# Mutating an antibody against a Verrucomicrobiae transcriptional regulator

The target is a transcriptional regulator from Verrucomicrobiae, possibly a single domain of it: MNLEELGQALRHRRKVAKITQADLADLSGLSVHTLSDLESGKGNPTFEVLAKLCASMGLDIQLVPRAPGAELNE

The starting antibody Fv, numbered sequentially along each chain: VH: EVQLVESGGGLVQPGGSLRLSCAASGFTFSDYQIHWVRQAPGKGLEWVASIIPLLGYTYYADSVKGRFTISADTSKNTAYLQMNSLRAEDTAVYYCARLELDEEDDNINFYAYWGQGTLVTVSS VL: DIQMTQSPSSLSASVGDRVTITCRASQSIGNSLAWYQQKPGKAPKLLIYSASTLQSGVPSRFSGSRSGTDFTLTISSLQPEDFATYYCQQSLGSPRGITFGQGTKVEIK

The two are predicted to dock like this:
């Protein structure tokens, strides 16, 4: 997952919850500018920022093991 | 069909309490914000309170903070407005409404679905 | 809070007239403006959202427009069923900031 994909996933969750960026800024304690940058893939959040944002939208952050035999391309 | 049905209105004395219900059907209740909007006799519309059932957040107009509590029971598809320490100026028709988020501009919201309203009269 | 100043407070018009109703926001709200129609004893009915988008099932004689912080509801040819009170509503900065205009009562002869 890269920053653009992360931003799209965060925006998708916000839209499922039916809240605006301003609502989410208020809930998370982040600025609307920070949220807009994150959702557009322009921001590089700290873990603390990402954790606050996910918690505000009822999300957990999990590390998921890759399937055995997964390979990397050259 | 989306439906919202308010109930629990009535006559109450100042300082009294009343609980309103908003029974919802025809949609996934937890996916939408539910708002209470009131209208005093002969007056305009005033937003009162809102809840985001999916996340559990609640919000209140300054005029009702500390006296009113909005809640939801997702198992019953019902939102509630507990009104305490009622005053004459709380006399109004109370509507529940579903807040829509526009798909094209997701910073735009509006009320597409309203209940029929329930009258609360606060009088000695 | 963002104040919505709606004008006129009432008007009287004939069937077929072009009617305009104006709301002014006390600060920039972008397109976060909706228009509602309310008949006596009934709940409000959504007409327009996002300043100019017509809600499904609403007659095309209704339209909305924006110029800066000024918003206009237009009824191109007033019909007898358009007797009602009309409200604008903004929701920028929700949930603490939802406010309505004072209303415009439209009377038809």
């Amino acid at each position: 997952m890269n920053l653009e994909e992360l931003g799209q996933a965060l925006r998708h969750r916000r839209k499922v919850a039916k809240i605006t960026q301003a609502d989410l800024a208020d809930l998370s304690g982040l600025s609307v500018h920070t949220l807009s940058d994150l959702e557009s893939g322009k921001g590089n959040p700290t873990f603390e920022v990402l954790a606050k944002l996910c918690a505000s939208m009822g999300l957990d952050i999990q590390l998921v093991p890759r399937a055995p035999g997964a390979e990397l391309n050259e | 069909e989306v439906q919202l049905v308010e109930s629990g209105g009535g006559l109450v004395q100042p300082g009294g309490s009343l609980r309103l219900s908003c029974a919802a059907s025809g949609f996934t209740f937890s996916d939408y914000q539910i708002h209470w909007v009131r209208q005093a006799p002969g007056k305009g519309l005033e937003w009162v309170a809102s809840i985001i059932p999916l996340l559990g957040y609640t919000y209140y107009a300054d005029s009702v903070k500390g006296r009113f509590t909005i809640s939801a029971d997702t198992s019953k598809n019902t939102a509630y407005l507990q009104m305490n320490s009622l005053r004459a100026e709380d006399t109004a028709v109370y509507y529940c409404a579903r807040l829509e988020l526009d798909e094209e501009d997701d910073n735009i919201n509006f009320y597409a679905y309203w209940g029929q309203g329930t009258l609360v009269t606060v009088s000695s | 809070d963002i104040q919505m100043t709606q004008s006129p407070s009432s008007l009287s018009a004939s069937v077929g007239d072009r009617v305009t109703i104006t709301c002014r926001a006390s600060q920039s709200i972008g397109n976060s403006l909706a228009w509602y129609q309310q008949k006596p004893g009934k709940a409000p009915k959504l007409l327009i959202y996002s300043a100019s988008t017509l809600q499904s099932g609403v007659p095309s004689r209704f339209s909305g427009s924006r110029s800066g912080t000024d918003f206009t509801l237009t009824i191109s040819s007033l019909q007898p069923e358009d007797f009602a009170t009309y409200y604008c509503q903004q929701s920028l900065g929700s949930p603490r900031g939802i406010t309505f205009g004072q209303g415009t009562k439209v009377e038809i002869k």

Every structure and binding effect here comes from computation, not experiment.

## Trial 1

Problem: What happens with methionine in place of heavy Tyr59, valine in place of heavy Glu103 and threonine in place of heavy Asn107?

Solution: Computed binding drops sharply. The original residues pack against target Leu27, hydrogen-bond to target Lys15 and reach the backbone of target Gln21, respectively. The variant cannot be placed reliably, leaving the cause unclear.

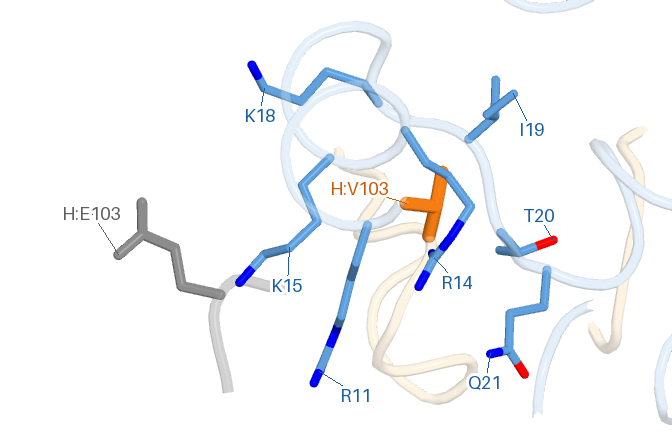
Valine at heavy 103, overlaid on the starting pose near target Lys15, with the old side chain gray, the new orange and the target blue. Throughout, dashed lines are the polar contacts of just the one model drawn; only those that persist from model to model count as bonds in the text.

## Trial 2

Problem: How about threonine in place of heavy Leu55, phenylalanine in place of heavy Leu101 and arginine in place of heavy Asn109?

Solution: The variant scores far below the incumbent, with no trustworthy pose. Leu55 normally covers target Ala17 and Met57, and Leu101 covers target Lys18 and Ile19. Disturbing either greasy contact could be costly, as could adding positive charge near target lysines.

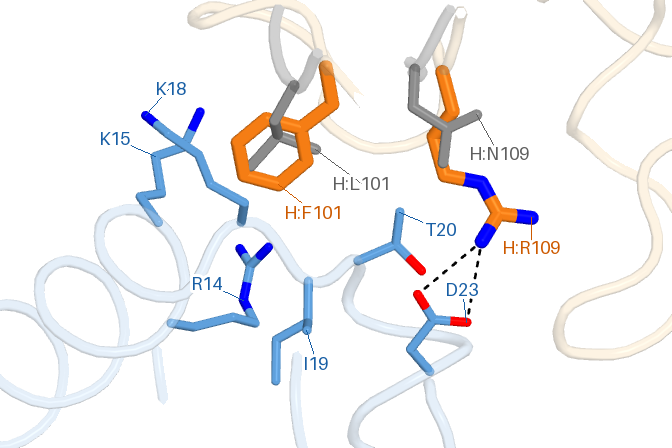
Heavy Phe101 and Arg109 near target Lys18, Ile19 and Thr20.

## Trial 3

Problem: What follows from valine in place of heavy Leu101, threonine in place of heavy Asp106 and phenylalanine in place of light Pro95?

Solution: Predicted binding holds level, so the incumbent stays. Valine keeps target Lys18 but loses Ile19. Threonine trades salt bridges with target Arg11 and Arg14 for a hydrogen bond to Arg14. Perhaps in compensation, phenylalanine reaches target Leu27 and light Ser94 bonds to target Asp23.

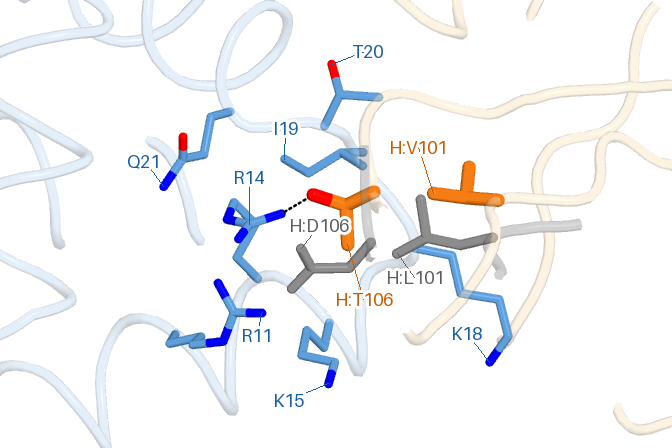
Heavy Thr106 and Val101 near target Arg14, Lys15 and Lys18.

## Trial 4

Problem: What does glutamine in place of heavy Asn109, in CDR-H3, do?

Solution: It is predicted to stabilize the complex and becomes the incumbent. Asparagine only grazes target Thr20. Glutamine packs against it and hydrogen-bonds to the backbone of target Lys18, while heavy Leu101 gains contact with target Lys15. One extra methylene probably brings the amide within reach of this target loop.

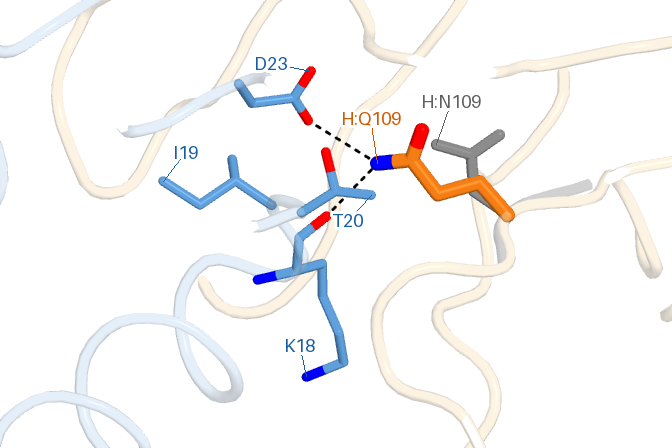
Heavy Gln109 beside target Lys18 and Thr20.

## Trial 5

Problem: How does the design fare with tryptophan in place of heavy Tyr32, leucine in place of heavy Tyr57 and tyrosine in place of heavy Leu101?

Solution: It comes out far behind in the prediction, without a dependable pose. Tyr32 and Leu101 had rested on target Lys18, and Tyr57 had packed on target Leu27 and bonded to the Ser56 backbone. Leucine cannot make that side-chain bond, and a ring at 101 may crowd the interface.

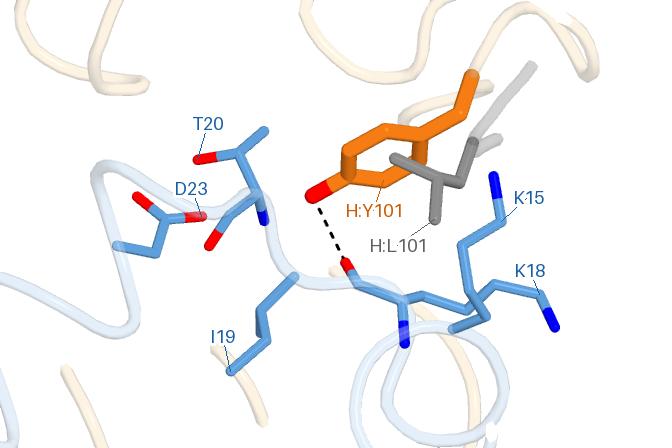
Heavy Tyr101 near target Lys15, Lys18 and Ile19.

## Trial 6

Problem: What about glycine in place of heavy Ala112 and threonine in place of light Gly97?

Solution: Computed binding goes up, and both mutations join the incumbent. Neither position steadily touches the target before or after, so contacts do not explain the gain. Both lie in CDR3 loops, whose shape or flexibility may change.

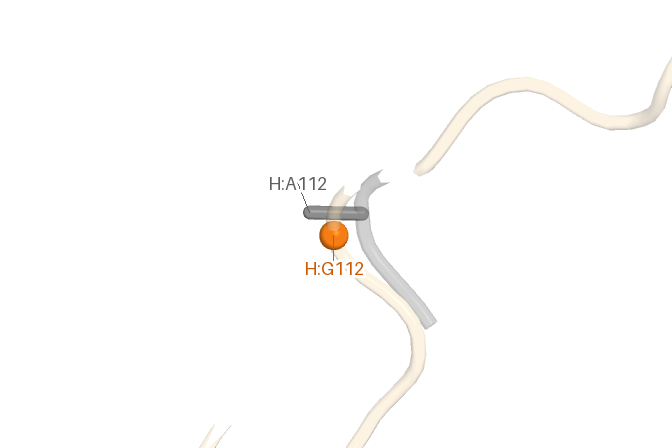
Heavy Gly112, with no target residue close enough to draw.

## Trial 7

Problem: What comes of tyrosine in place of heavy Asp31, methionine in place of heavy Leu54 and glutamate in place of heavy Leu55?

Solution: The trio is predicted to destabilize the complex severely, and no reliable pose emerges. Asp31 had bonded through its backbone to target Lys18, while the leucines covered target Arg13, Val16, Ala17 and Met57. Burying glutamate's charge on that largely nonpolar patch is one plausible problem.

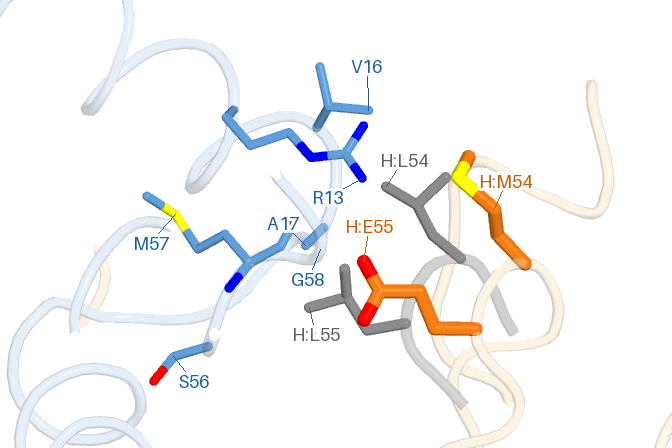
Heavy Glu55 and Met54, overlaid on the incumbent's pose near target Val16, Ala17 and Met57.

## Trial 8

Problem: What is the effect of glutamate in place of heavy Tyr32, phenylalanine in place of heavy Gln33 and tyrosine in place of heavy Leu55?

Solution: This variant is predicted to bind worse. Glutamate forms a salt bridge with target Lys18, and tyrosine adds contacts with target Arg13 and Ile19. However, phenylalanine forfeits Gln33's bond to the Lys18 backbone, and heavy Leu54 loses target Ala17. Those losses may outweigh the additions.

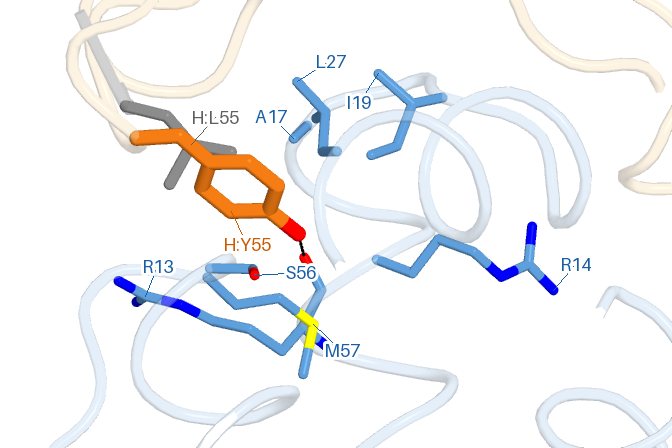
Heavy Tyr55 among target Arg13, Ala17, Ile19 and Met57.

## Trial 9

Problem: How do serine in place of heavy Asp106 and serine in place of light Gly93 perform?

Solution: Computed binding goes down. Ser106 hydrogen-bonds to target Arg14 but cannot form aspartate's salt bridges, and Ser93 merely brushes target Asp23. Heavy Gln109 also loses its bond to target Lys18. Since a variant with Thr106 held level, lost charge may be only part of the explanation.

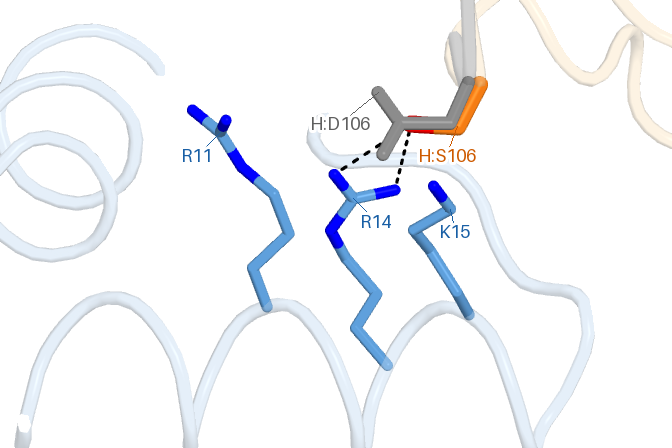
Heavy Ser106 near target Arg11, Arg14 and Lys15.

## Trial 10

Problem: What happens with tryptophan in place of heavy Tyr32, isoleucine in place of heavy Leu54 and tryptophan in place of light Ser94?

Solution: The prediction is essentially a tie, and the incumbent remains. Trp32 packs on target Lys18 as tyrosine does, suggesting it was not trial 5's main problem. Isoleucine keeps target Arg13 and Ala17 but loses Val16, and Trp94 replaces a backbone bond to target Asp23 with packing.

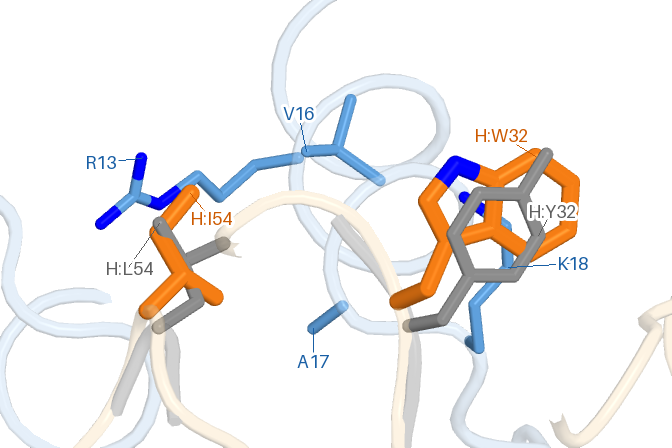
Heavy Ile54 and Trp32 near target Arg13, Ala17 and Lys18.

## Trial 11

Problem: What about glutamate in place of heavy Asp31, isoleucine in place of heavy Pro53 and arginine in place of light Ser32?

Solution: The variant comes out ahead in the prediction and takes over as incumbent. The longer glutamate keeps the backbone bond to target Lys18 and adds packing on Val16. Ile53 and Arg32 make no steady target contact, but heavy Ile52 and Leu101 now pack on target Ile19. A snugger fit is plausible, though no single mutation can claim it.

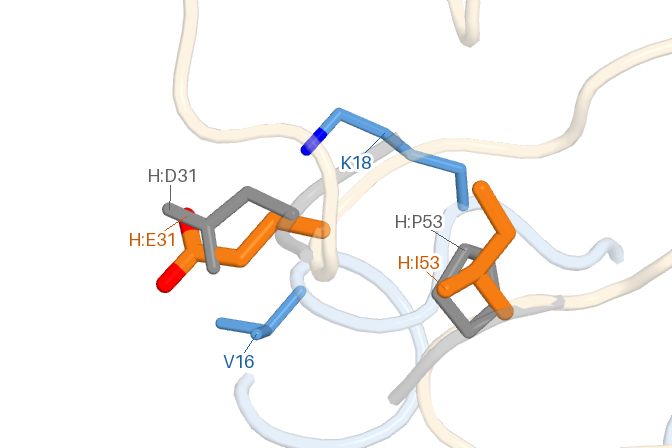
Heavy Glu31 and Ile53, with target Val16 and Lys18.

## Trial 12

Problem: What follows from phenylalanine in place of heavy Tyr59, tyrosine in place of light Leu92 and proline in place of light Arg96?

Solution: Computed binding barely moves, and nothing is kept. Phenylalanine firms up a faint contact with target Leu27, while Tyr92 and Pro96 make no lasting contact. Light Ser94 loses its bond to target Asp23, perhaps cancelling any benefit.

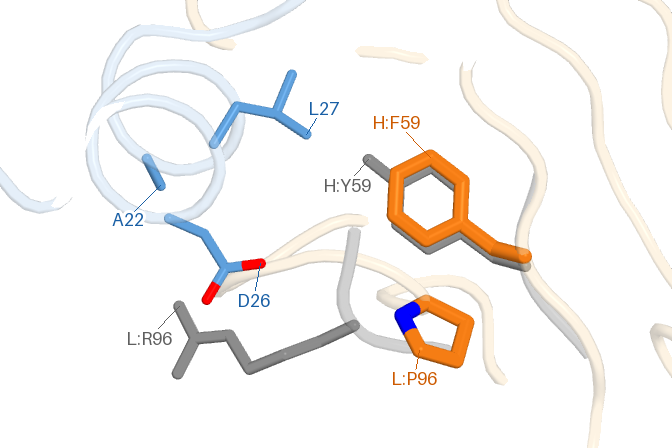
Heavy Phe59 and light Pro96, with target Asp26 and Leu27.

## Trial 13

Problem: How do alanine in place of heavy Tyr59 and serine in place of heavy Asp106 fare?

Solution: The pair is predicted to bind much worse. Alanine loses tyrosine's faint touch on target Leu27, and serine again gives up the arginine salt bridges. Heavy Glu31 also releases target Val16 and Lys18, suggesting a wider shift in the fit.

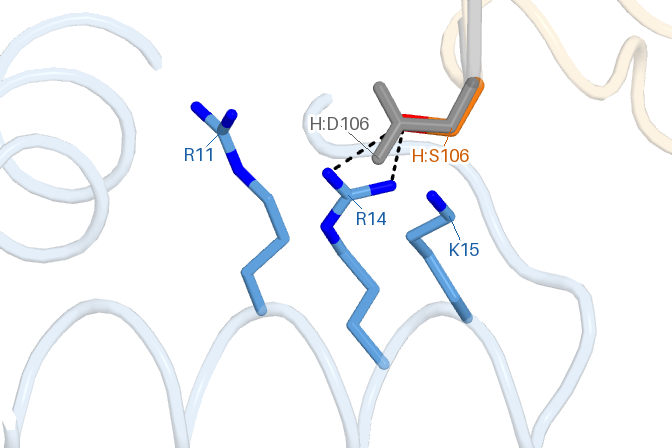
Heavy Ser106 with target Arg11, Arg14 and Lys15.

## Trial 14

Problem: What results from tyrosine in place of heavy Phe110 and proline in place of light Arg96?

Solution: The variant scores about level with the incumbent, which stays. Position 110 remains off the target. Arginine only skims target Asp26, whereas proline here packs on Asp23. Hydrogen bonds to target Arg14, Gln21 and Asp23 vanish and one to Lys15 appears, apparently to little net effect.

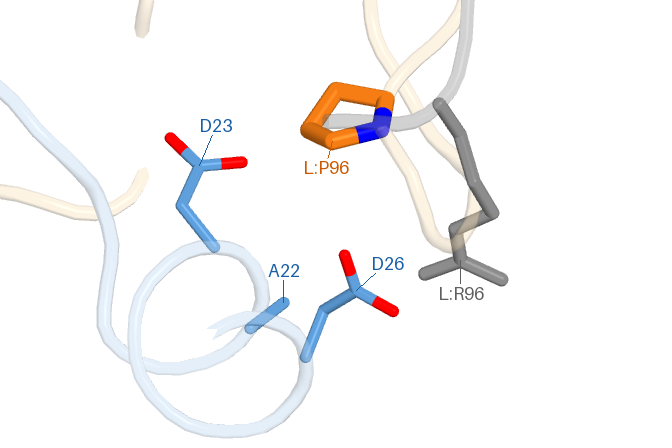
Light Pro96 near target Asp23 and Asp26.

## Trial 15

Problem: What happens with phenylalanine in place of heavy Tyr111 and alanine in place of light Pro95?

Solution: The pair is predicted to destabilize the complex and is dropped. Alanine gains a backbone bond to target Asp23, and position 111 stays out of contact. Elsewhere, heavy Glu31 loses its bond to target Lys18 and heavy Glu103 its salt bridge with target Lys15, which may matter more.

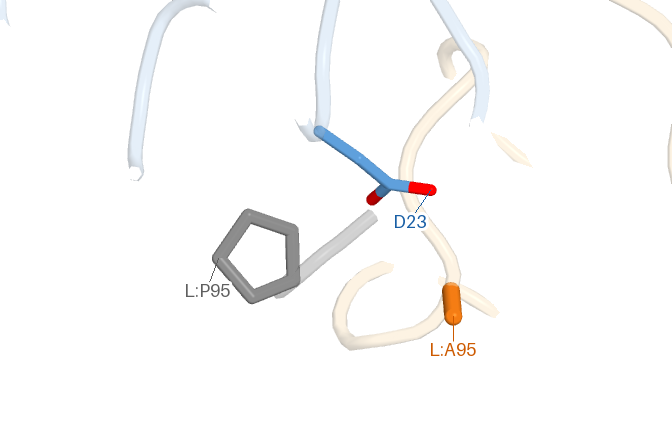
Light Ala95 near target Asp23, with the old binder overlaid on the new pose.

## What this target wants

The best design comes from trial 11 and is predicted to bind far better than the start, with a confidently modelled interface. It carries heavy Glu31, Ile53, Gln109 and Gly112, plus light Arg32 and Thr97.

Its sequence: VH: EVQLVESGGGLVQPGGSLRLSCAASGFTFSEYQIHWVRQAPGKGLEWVASIIILLGYTYYADSVKGRFTISADTSKNTAYLQMNSLRAEDTAVYYCARLELDEEDDNIQFYGYWGQGTLVTVSS VL: DIQMTQSPSSLSASVGDRVTITCRASQSIGNRLAWYQQKPGKAPKLLIYSASTLQSGVPSRFSGSRSGTDFTLTISSLQPEDFATYYCQQSLGSPRTITFGQGTKVEIK

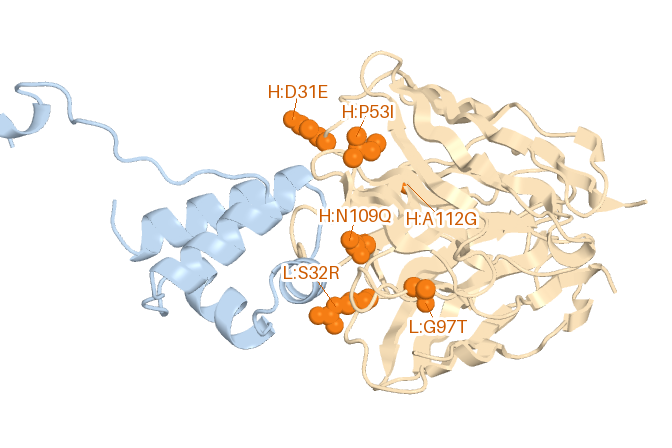
The final complex, with the target pale blue, the binder pale orange and mutated side chains as orange spheres.

The predictions favor a heavy-chain grip around target Lys18. Heavy Gln33 and Gln109 bond to its backbone, Glu31 bonds to it through its own backbone, and an aromatic at 32 packs against it. Only Gln109's benefit is shown in isolation.

They also favor aliphatic residues at heavy 52, 54, 55 and 101, covering the target from Val16 to Ile19 along with Met57, and heavy Tyr57 against target Leu27 and Ser56. Acidic heavy Glu103 and Asp106 suit target Lys15, Arg11 and Arg14, while heavy Asn107 and light Ser94 add hydrogen bonds to target Gln21 and Asp23.

The changes to avoid, all judged from combined mutations, are replacing heavy Leu55, putting a ring at heavy 101, removing the ring at heavy 59 and using serine at heavy 106.